Q: How does a small helical protein grip a site made largely of hydrophobic side chains and exposed backbone, with charged residues scattered among them? The target is a BON domain-containing protein from the Parcubacteria group, and the binder is an 85-residue minibinder.

Target sequence: MPQESQLADKIIRDQELIIGPVAWEQAQKVTGLRINIQSHEVDIEGDARDVLERLVAQYEKLFGKASREVCRDAVRPLLSQVPESDVPAVLR

Starting binder sequence: SEEELEEQREAVETQLEALKYKAGVLDKDPNLSEKTLRIYDDIFQFYKKDILKYGKNFPEFEKAYEIVKNSKTFIEFHKAYIASQ

Predicted starting complex, target first:
Amino acid sequence: MPQESQLADKIIRDQELIIGPVAWEQAQKVTGLRINIQSHEVDIEGDARDVLERLVAQYEKLFGKASREVCRDAVRPLLSQVPESDVPAVLR
Amino acid sequence: SEEELEEQREAVETQLEALKYKAGVLDKDPNLSEKTLRIYDDIFQFYKKDILKYGKNFPEFEKAYEIVKNSKTFIEFHKAYIASQ
Repeated sequence: MPQESQLADKIIRDQELIIGPVAWEQAQKVTGLRINIQSHEVDIEGDARDVLERLVAQYEKLFGKASREVCRDAVRPLLSQVPESDVPAVLR
Repeated sequence: SEEELEEQREAVETQLEALKYKAGVLDKDPNLSEKTLRIYDDIFQFYKKDILKYGKNFPEFEKAYEIVKNSKTFIEFHKAYIASQ
């Protein structure tokens, strides 16, 4: 799995621990994020920074600032492995 | 507009499903950390604003809406929701 797709995968899985299966339903609404529901495989199509930013925005819109902090915590261990150009500011 | 109403309905539904999920987690593991319980309550307070504002427009959510309306905290919602099952 590409490093940028690993960020998306980690964000969705950590959100799922908090909000349940709706985490995946919400992620499917993000254009450029391809998800196989049965396997939970995640791929980013297009600009990774833009897709990741929209993924965070999707959760924050419905679940508030607490969801944004969950996203930041989720990616924190992985940020050193991903180019800065792929990481939106909201995740830093 | 009809599109706006559908967006509101979907948001309320999604928020209610997340609350029900968290109530089930607490029911199965009542010794969740203080940090986790604060996160659940912060999310509950955020959801409550939207659910009270829009949820009354959707009869299919009436039971859950009343439980949220009558709950001051996530812990109260959890107790009432579990008792309603």

A: It has to cover the nonpolar surface without crowding it or leaving buried polar groups unpaired. The starting design faces the site with its first two helices. Nothing here is measured: all structures and effects on binding are a model's predictions. Each variant is built on and compared with the baseline, the best design so far.

Q: What does Glu10→Met do in the binder's first helix?

A: Predicted affinity is lower, so the starting design remains the baseline. Glu10 forms a salt bridge with target Lys29, which uncharged methionine cannot replace. That loss is a plausible cause, though the variant has no reliable modelled pose to inspect.

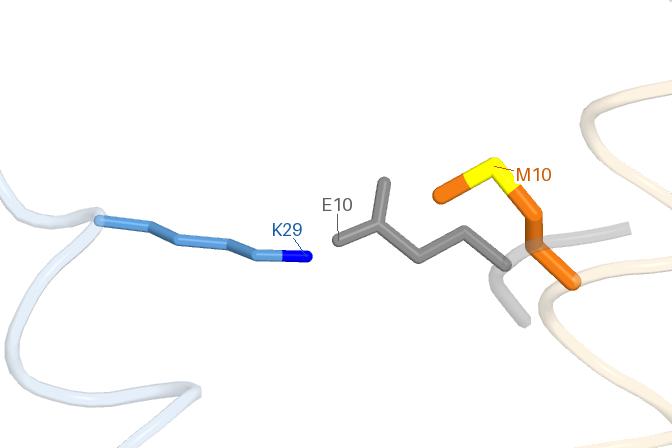
Glu10→Met is shown beside target Lys29, with the old side chain gray, the new one orange and the target residue blue. Each close-up shows one of several predicted models, with close polar atoms joined by dashes; some don't hold up in repeat predictions, and the text doesn't count them.

Q: What about Ala11→Gly/Tyr21→Met, in the same helix?

A: This variant is expected to be a weaker binder, and its placement is uncertain. Ala11 only grazes target Leu62, while Tyr21 lies across target Ile18, Ile19, Gly20 and Pro21. Glycine may loosen the helix and methionine lacks a flat ring, so either swap could be responsible.

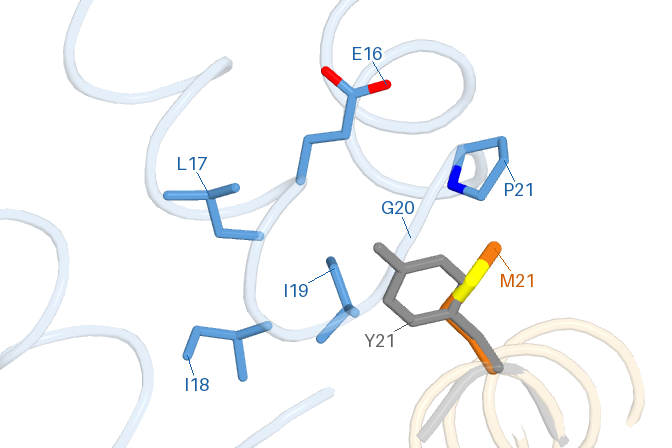
Tyr21→Met is shown against target Glu16 through Pro21, with the variant laid onto the earlier design's pose.

Q: And Tyr21→Asn alone?

A: It is predicted to be deleterious, with no clear bound arrangement. Asparagine is short and polar, and probably cannot cover the target stretch from Ile18 to Pro21 as tyrosine does. Tyr21 stays.

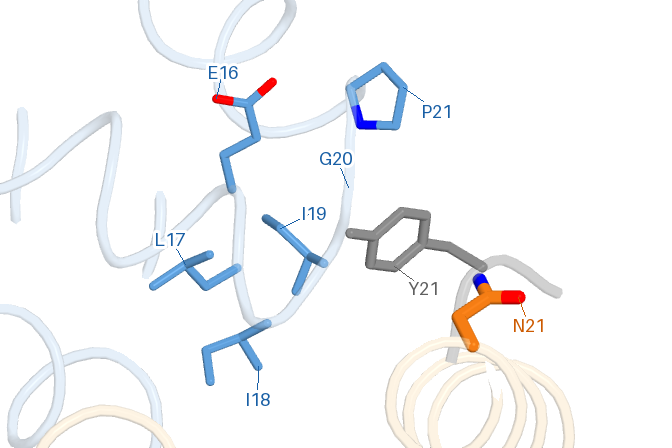
Tyr21→Asn is shown with target Glu16 through Pro21.

Q: How does Glu17→Lys/Phe46→His fare, with a swap in each interface helix?

A: Predicted affinity is higher, and both swaps enter the baseline. Glu17 hardly reaches target Val22, whereas lysine rests against it, perhaps through its longer hydrocarbon stem. In the second helix, His46 keeps phenylalanine's contacts with target Phe63 and Gly64 but loses Leu62. This comparison cannot divide the credit between them.

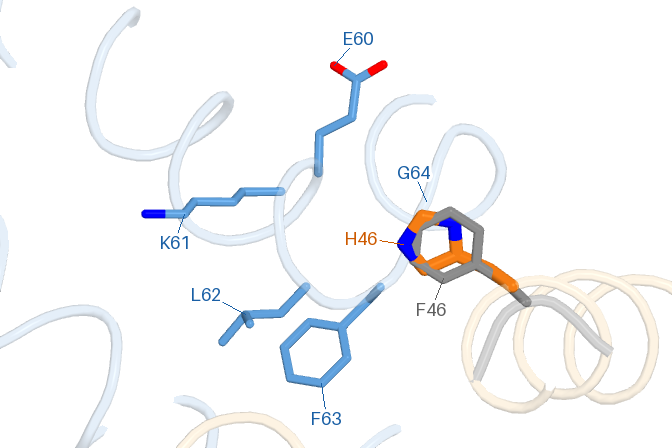
Phe46→His is shown with target Glu60 through Gly64.

Q: What happens with Ala18→Leu/Ile39→Val?

A: It is expected to be a much weaker binder, and neither swap is kept. Ala18, in the first helix, sits against target Ile19, while Ile39, in the second, only brushes target Ile18, Ala66 and Val70. Leucine may be too bulky for alanine's space, but with paired swaps and no dependable pose, that remains an inference.

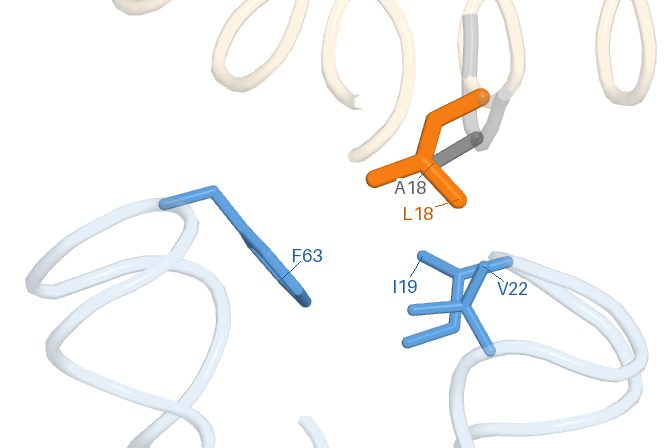
Ala18→Leu is shown with target Ile19, Val22 and Phe63.

Q: How does Tyr21→Leu compare with the baseline?

A: Predicted affinity is far lower, and the model cannot place the binder with confidence. In this baseline, tyrosine covers target Ile19, Gly20 and Pro21. Hydrophobicity alone seems insufficient: glycine leaves the target backbone exposed, and a flat ring probably lies on it better than branched leucine does.

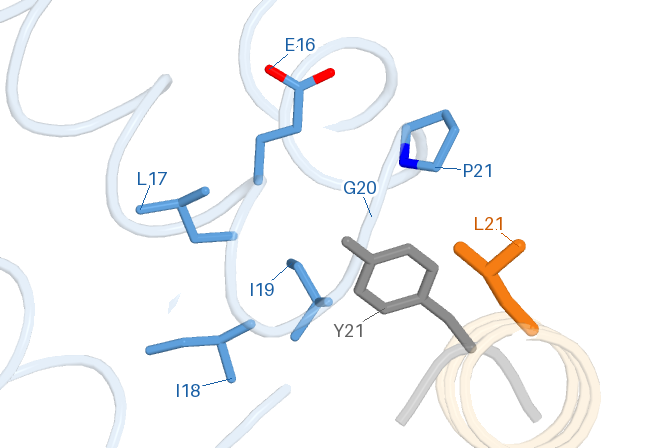
Tyr21→Leu is shown beside target Glu16 through Pro21.

Q: What about Glu10→Leu/Ala11→Thr, neighbours in the first helix?

A: The pair is predicted to be deleterious and is dropped. Leucine cannot keep Glu10's salt bridge to target Lys29, and threonine, near target Leu62, suits a helix less well than alanine. No trustworthy pose emerges, but the lost charge is a feature shared with Glu10→Met.

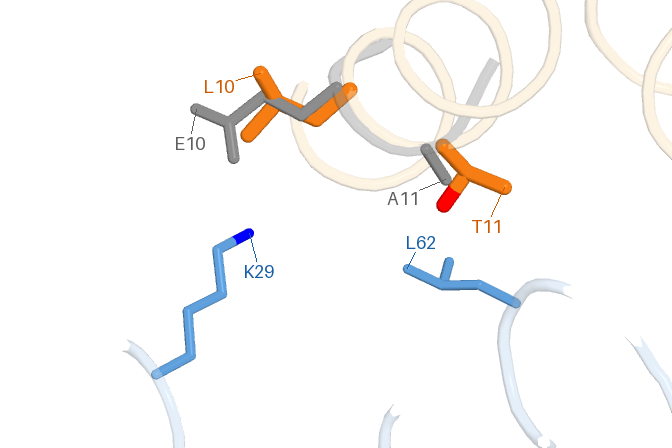
Glu10→Leu/Ala11→Thr is shown with target Lys29 and Leu62.

Q: What does Lys22→Gln do, farther along that helix?

A: This variant is expected to be a much stronger binder and becomes the baseline. Lysine simply leans on target Ile18, whereas glutamine hydrogen-bonds to that residue's backbone. Binder Ile43 also gains contact with target Phe63. A neutral amide likely suits this spot because it satisfies a backbone group without bringing a charge to a hydrophobic patch.

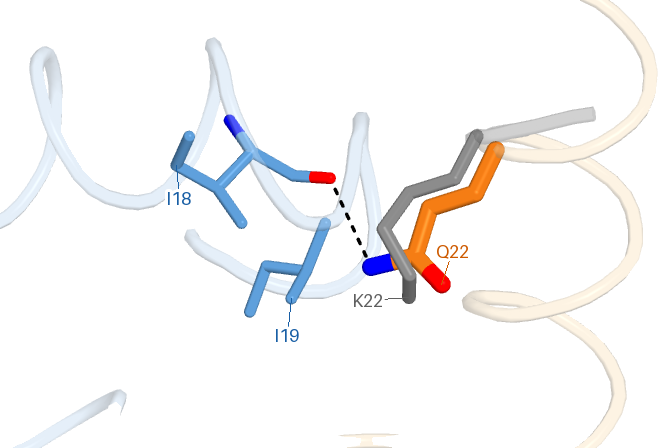
Lys22→Gln is shown with target Ile18 and Ile19.

Q: And His46→Phe/Tyr47→Ser, in the second helix?

A: Together they are predicted to be beneficial, and both carry forward. Phe46 gives up histidine's hydrogen bond to the target Lys61 backbone but spreads across Lys61, Leu62, Phe63 and Gly64. Tyr47 has no stable target contact in the preceding baseline, and serine just skims target Leu62 and Phe63. Elsewhere, binder Asp42 gains contact with target Ala66, while binder Lys17 loses a salt bridge to target Glu25. The second helix may be settling into a better fit.

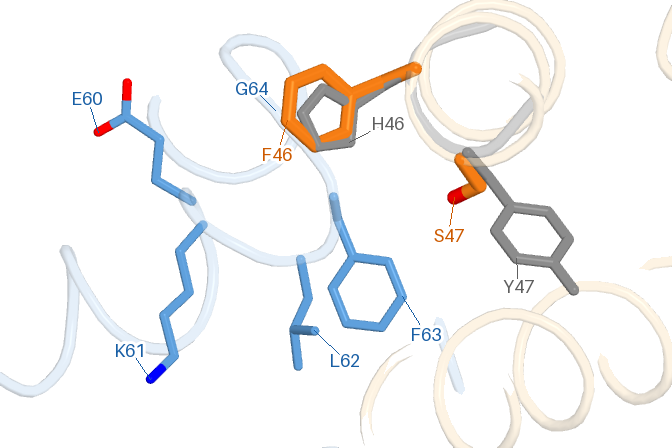
His46→Phe/Tyr47→Ser is shown with target Glu60 through Gly64.

Q: What comes of Ala11→Trp/Phe46→Tyr?

A: Predicted affinity is about the same, so the baseline holds. Tryptophan reaches beyond alanine to lie on target Lys61 and Leu62. Tyrosine keeps phenylalanine's packing and adds a hydrogen bond to the target Lys61 backbone. Binder Thr14, however, loses its hydrogen bond to target Gln26, which may offset these additions.

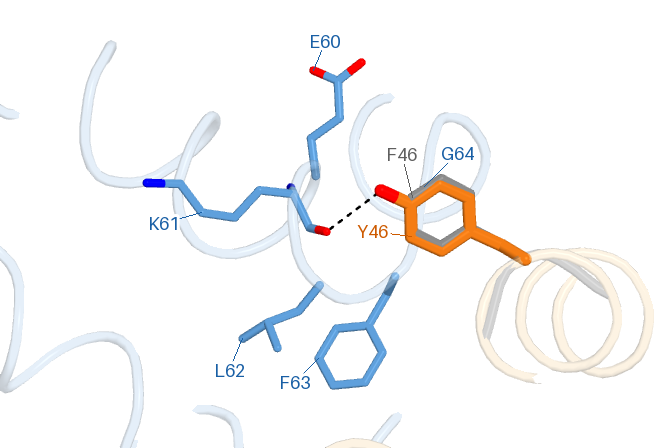
Phe46→Tyr is shown beside target Glu60 through Gly64.

Q: How about Tyr21→His?

A: The swap is predicted to be neutral and is not adopted. Histidine keeps contact with target Ile19 and Gly20, loses Ile18 and Pro21, and hydrogen-bonds to the Leu17 backbone. Set beside asparagine and leucine, this suggests that a flat aromatic ring matters here, with the new bond perhaps compensating for a smaller one.

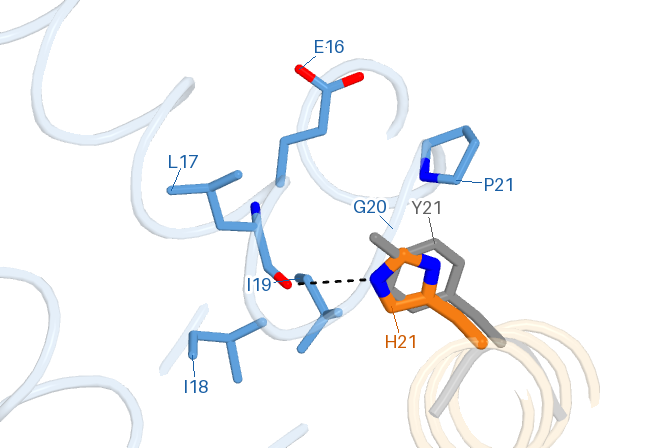
Tyr21→His is shown with target Glu16 through Pro21.

Q: What does Ile43→Arg do in the second helix?

A: It is expected to make a weaker binder, so isoleucine stays. Arginine retains the contact with target Phe63, reaches target Ile18 and hydrogen-bonds to target Gln15 and Ser67. The binder's own Gln15 and Ser47 also gain contacts with target Leu62. But binder Gln22 trades its backbone hydrogen bond at target Ile18 for simple packing, and binder Thr14 and Asp42 lose, respectively, the bond to target Gln26 and the contact with target Ala66. Accommodating a long, charged side chain seems to disturb more useful interactions than it adds.

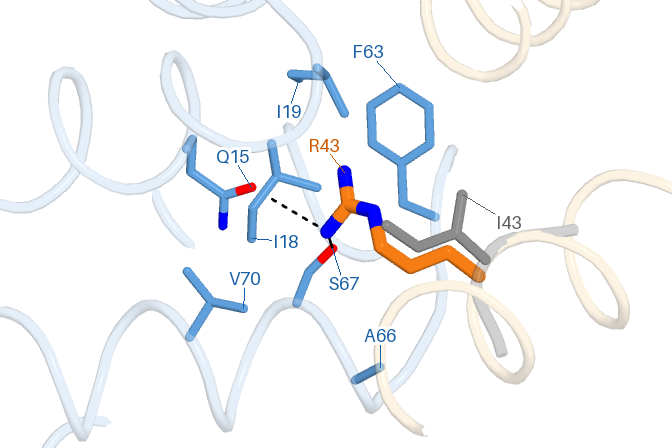
Ile43→Arg is shown among target residues including Gln15, Ile18, Phe63 and Ser67.

Q: What happens with Phe46→His by itself?

A: Predicted affinity is essentially unchanged, and Phe46 remains. Histidine packs only against target Phe63 and Gly64 but regains the Lys61 backbone hydrogen bond, apparently an even trade. This points to Tyr47→Ser as the likely source of the gain from His46→Phe/Tyr47→Ser, perhaps by removing bulk.

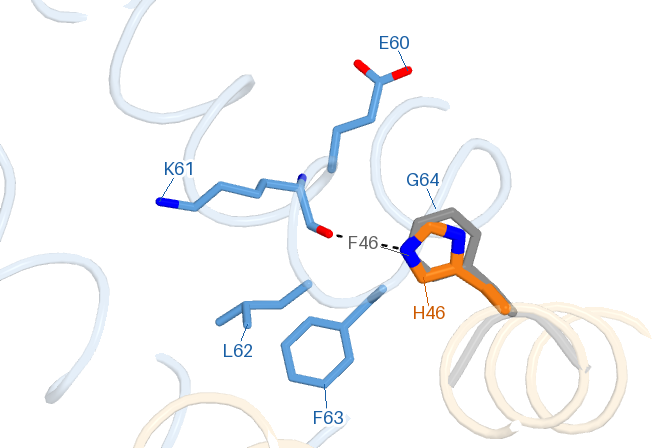
Phe46→His is shown next to target Glu60 through Gly64.

Q: And Thr14→Tyr/Tyr21→Trp, both in the first helix?

A: The combination is predicted to be neutral, leaving the baseline in place. Tyr14 keeps contact with target Val22 and Gln26 and adds Glu25 and Lys29, but lacks threonine's Gln26 hydrogen bond and Leu62 contact. Trp21 extends tyrosine's footprint to target Leu17, consistent with a preference for rings. Binder Lys17 regains its salt bridge to target Glu25, and binder Ile39 meets target Ile18, yet the extra contacts bring no net predicted benefit.

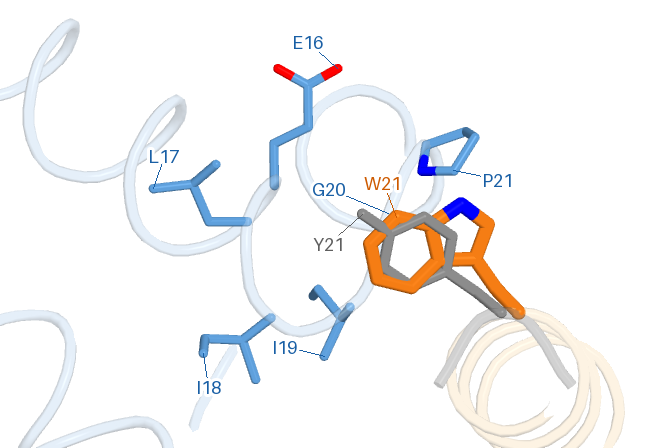
Tyr21→Trp is shown with target Glu16 through Pro21.

Q: What is the effect of Lys17→Val/Asp42→Val?

A: It is predicted to be strongly deleterious, so both are discarded. In the baseline, Lys17 rests on target Val22 and Asp42 on target Ala66, while the variant has no well-defined pose. Valine branches close to the backbone and could destabilize either helix, and both swaps remove a charge. The contacts do not reveal which matters more.

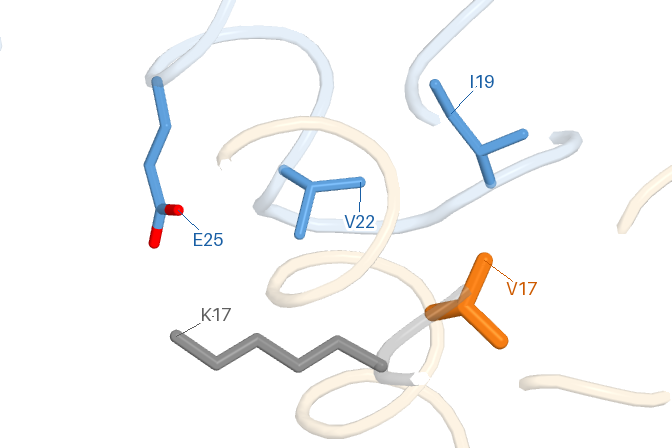
Lys17→Val is shown near target Ile19, Val22 and Glu25, with the variant laid onto the earlier design's pose.

Q: What about Lys17→Glu/Ile39→Trp?

A: This variant is expected to bind about as well as the baseline, which stands. Glutamate largely lets go of target Val22, while tryptophan expands isoleucine's contact with target Val70 to include Ile18, Ala66 and Asp73. Binder Thr14 loses its hydrogen bond to target Gln26. Gains and losses may cancel, or each may be small.

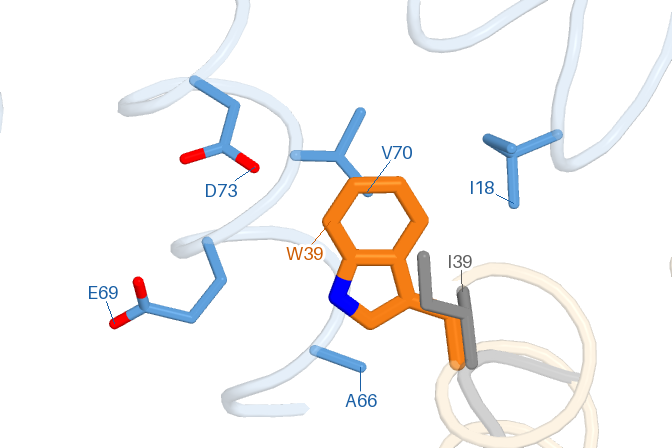
Ile39→Trp is shown with target Ile18, Ala66, Glu69, Val70 and Asp73.

Q: How does Ala11→Ser turn out?

A: It is predicted to be neutral, and alanine is retained. Both small side chains merely graze target Leu62, so the added hydroxyl probably has little to gain or disrupt.

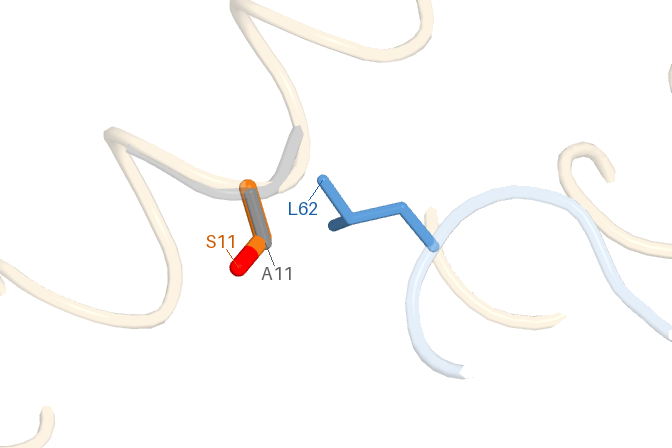
Ala11→Ser is shown beside target Leu62.

Q: And Ile39→Val/Phe46→Gln?

A: Predicted affinity stays about level, and the baseline is unchanged. The shorter valine only brushes target Ile18, Ala66 and Val70. Glutamine keeps contact with target Phe63 and Gly64 while giving up Lys61 and Leu62, so a ring appears optional there. Tolerance of Val39 also makes Leu18 the likelier culprit in Ala18→Leu/Ile39→Val.

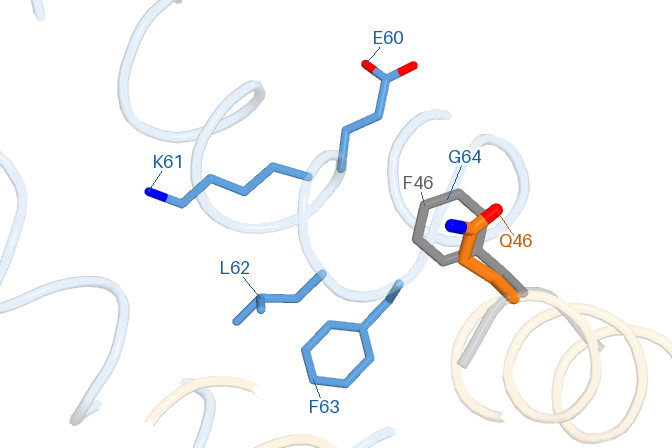
Phe46→Gln is shown with target Glu60 through Gly64.

Q: Which design ranks highest overall?

A: The baseline reached with His46→Phe/Tyr47→Ser does. Its net difference from the start is Glu17→Lys/Lys22→Gln/Tyr47→Ser. It is expected to be a much stronger binder than the starting design, and its interface is modelled with confidence.

Final binder sequence: SEEELEEQREAVETQLKALKYQAGVLDKDPNLSEKTLRIYDDIFQFSKKDILKYGKNFPEFEKAYEIVKNSKTFIEFHKAYIASQ

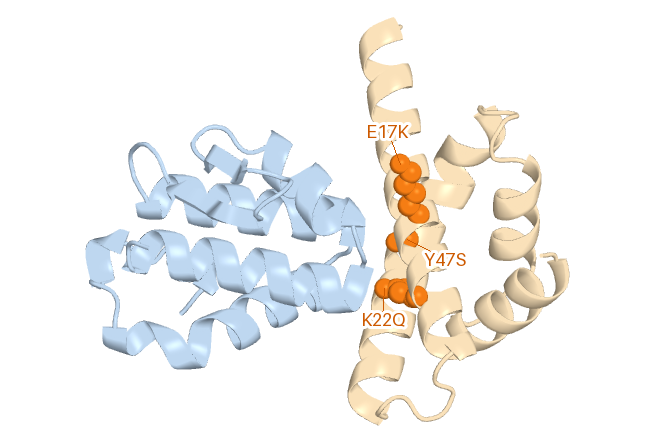
The whole final complex is shown with the target pale blue, the binder pale orange and the side chains that differ from the start as orange spheres.

Q: So what does this target want from a binder?

A: On the binder's first helix, the predictions favor glutamine at 22 to bond with the target Ile18 backbone, an aromatic ring at 21 over target Ile19 and Gly20, glutamate at 10 opposite target Lys29, and probably a small residue at 18. Binder Thr14 and Gln15 add hydrogen bonds to target Gln26 and the Leu62 backbone. Lysine at 17 fits against target Val22, though its own contribution is unresolved.

On the second helix, they favor hydrophobic isoleucine at 43 against target Phe63 and, apparently, small serine over tyrosine at 47. Binder Lys35 pairs with target Asp73, while binder Tyr40 and Asp42 rest on target Ile18 and Ala66. Binder positions 39 and 46 accept varied side chains, as does 11 in the first helix.

The predictions argue against a non-aromatic residue at 21, losing the charge at 10, arginine at 43, valines at 17 and 42 together, and probably bulk at 18. They favor side chains matched to the local shape and backbone chemistry over ones that simply touch more of the target.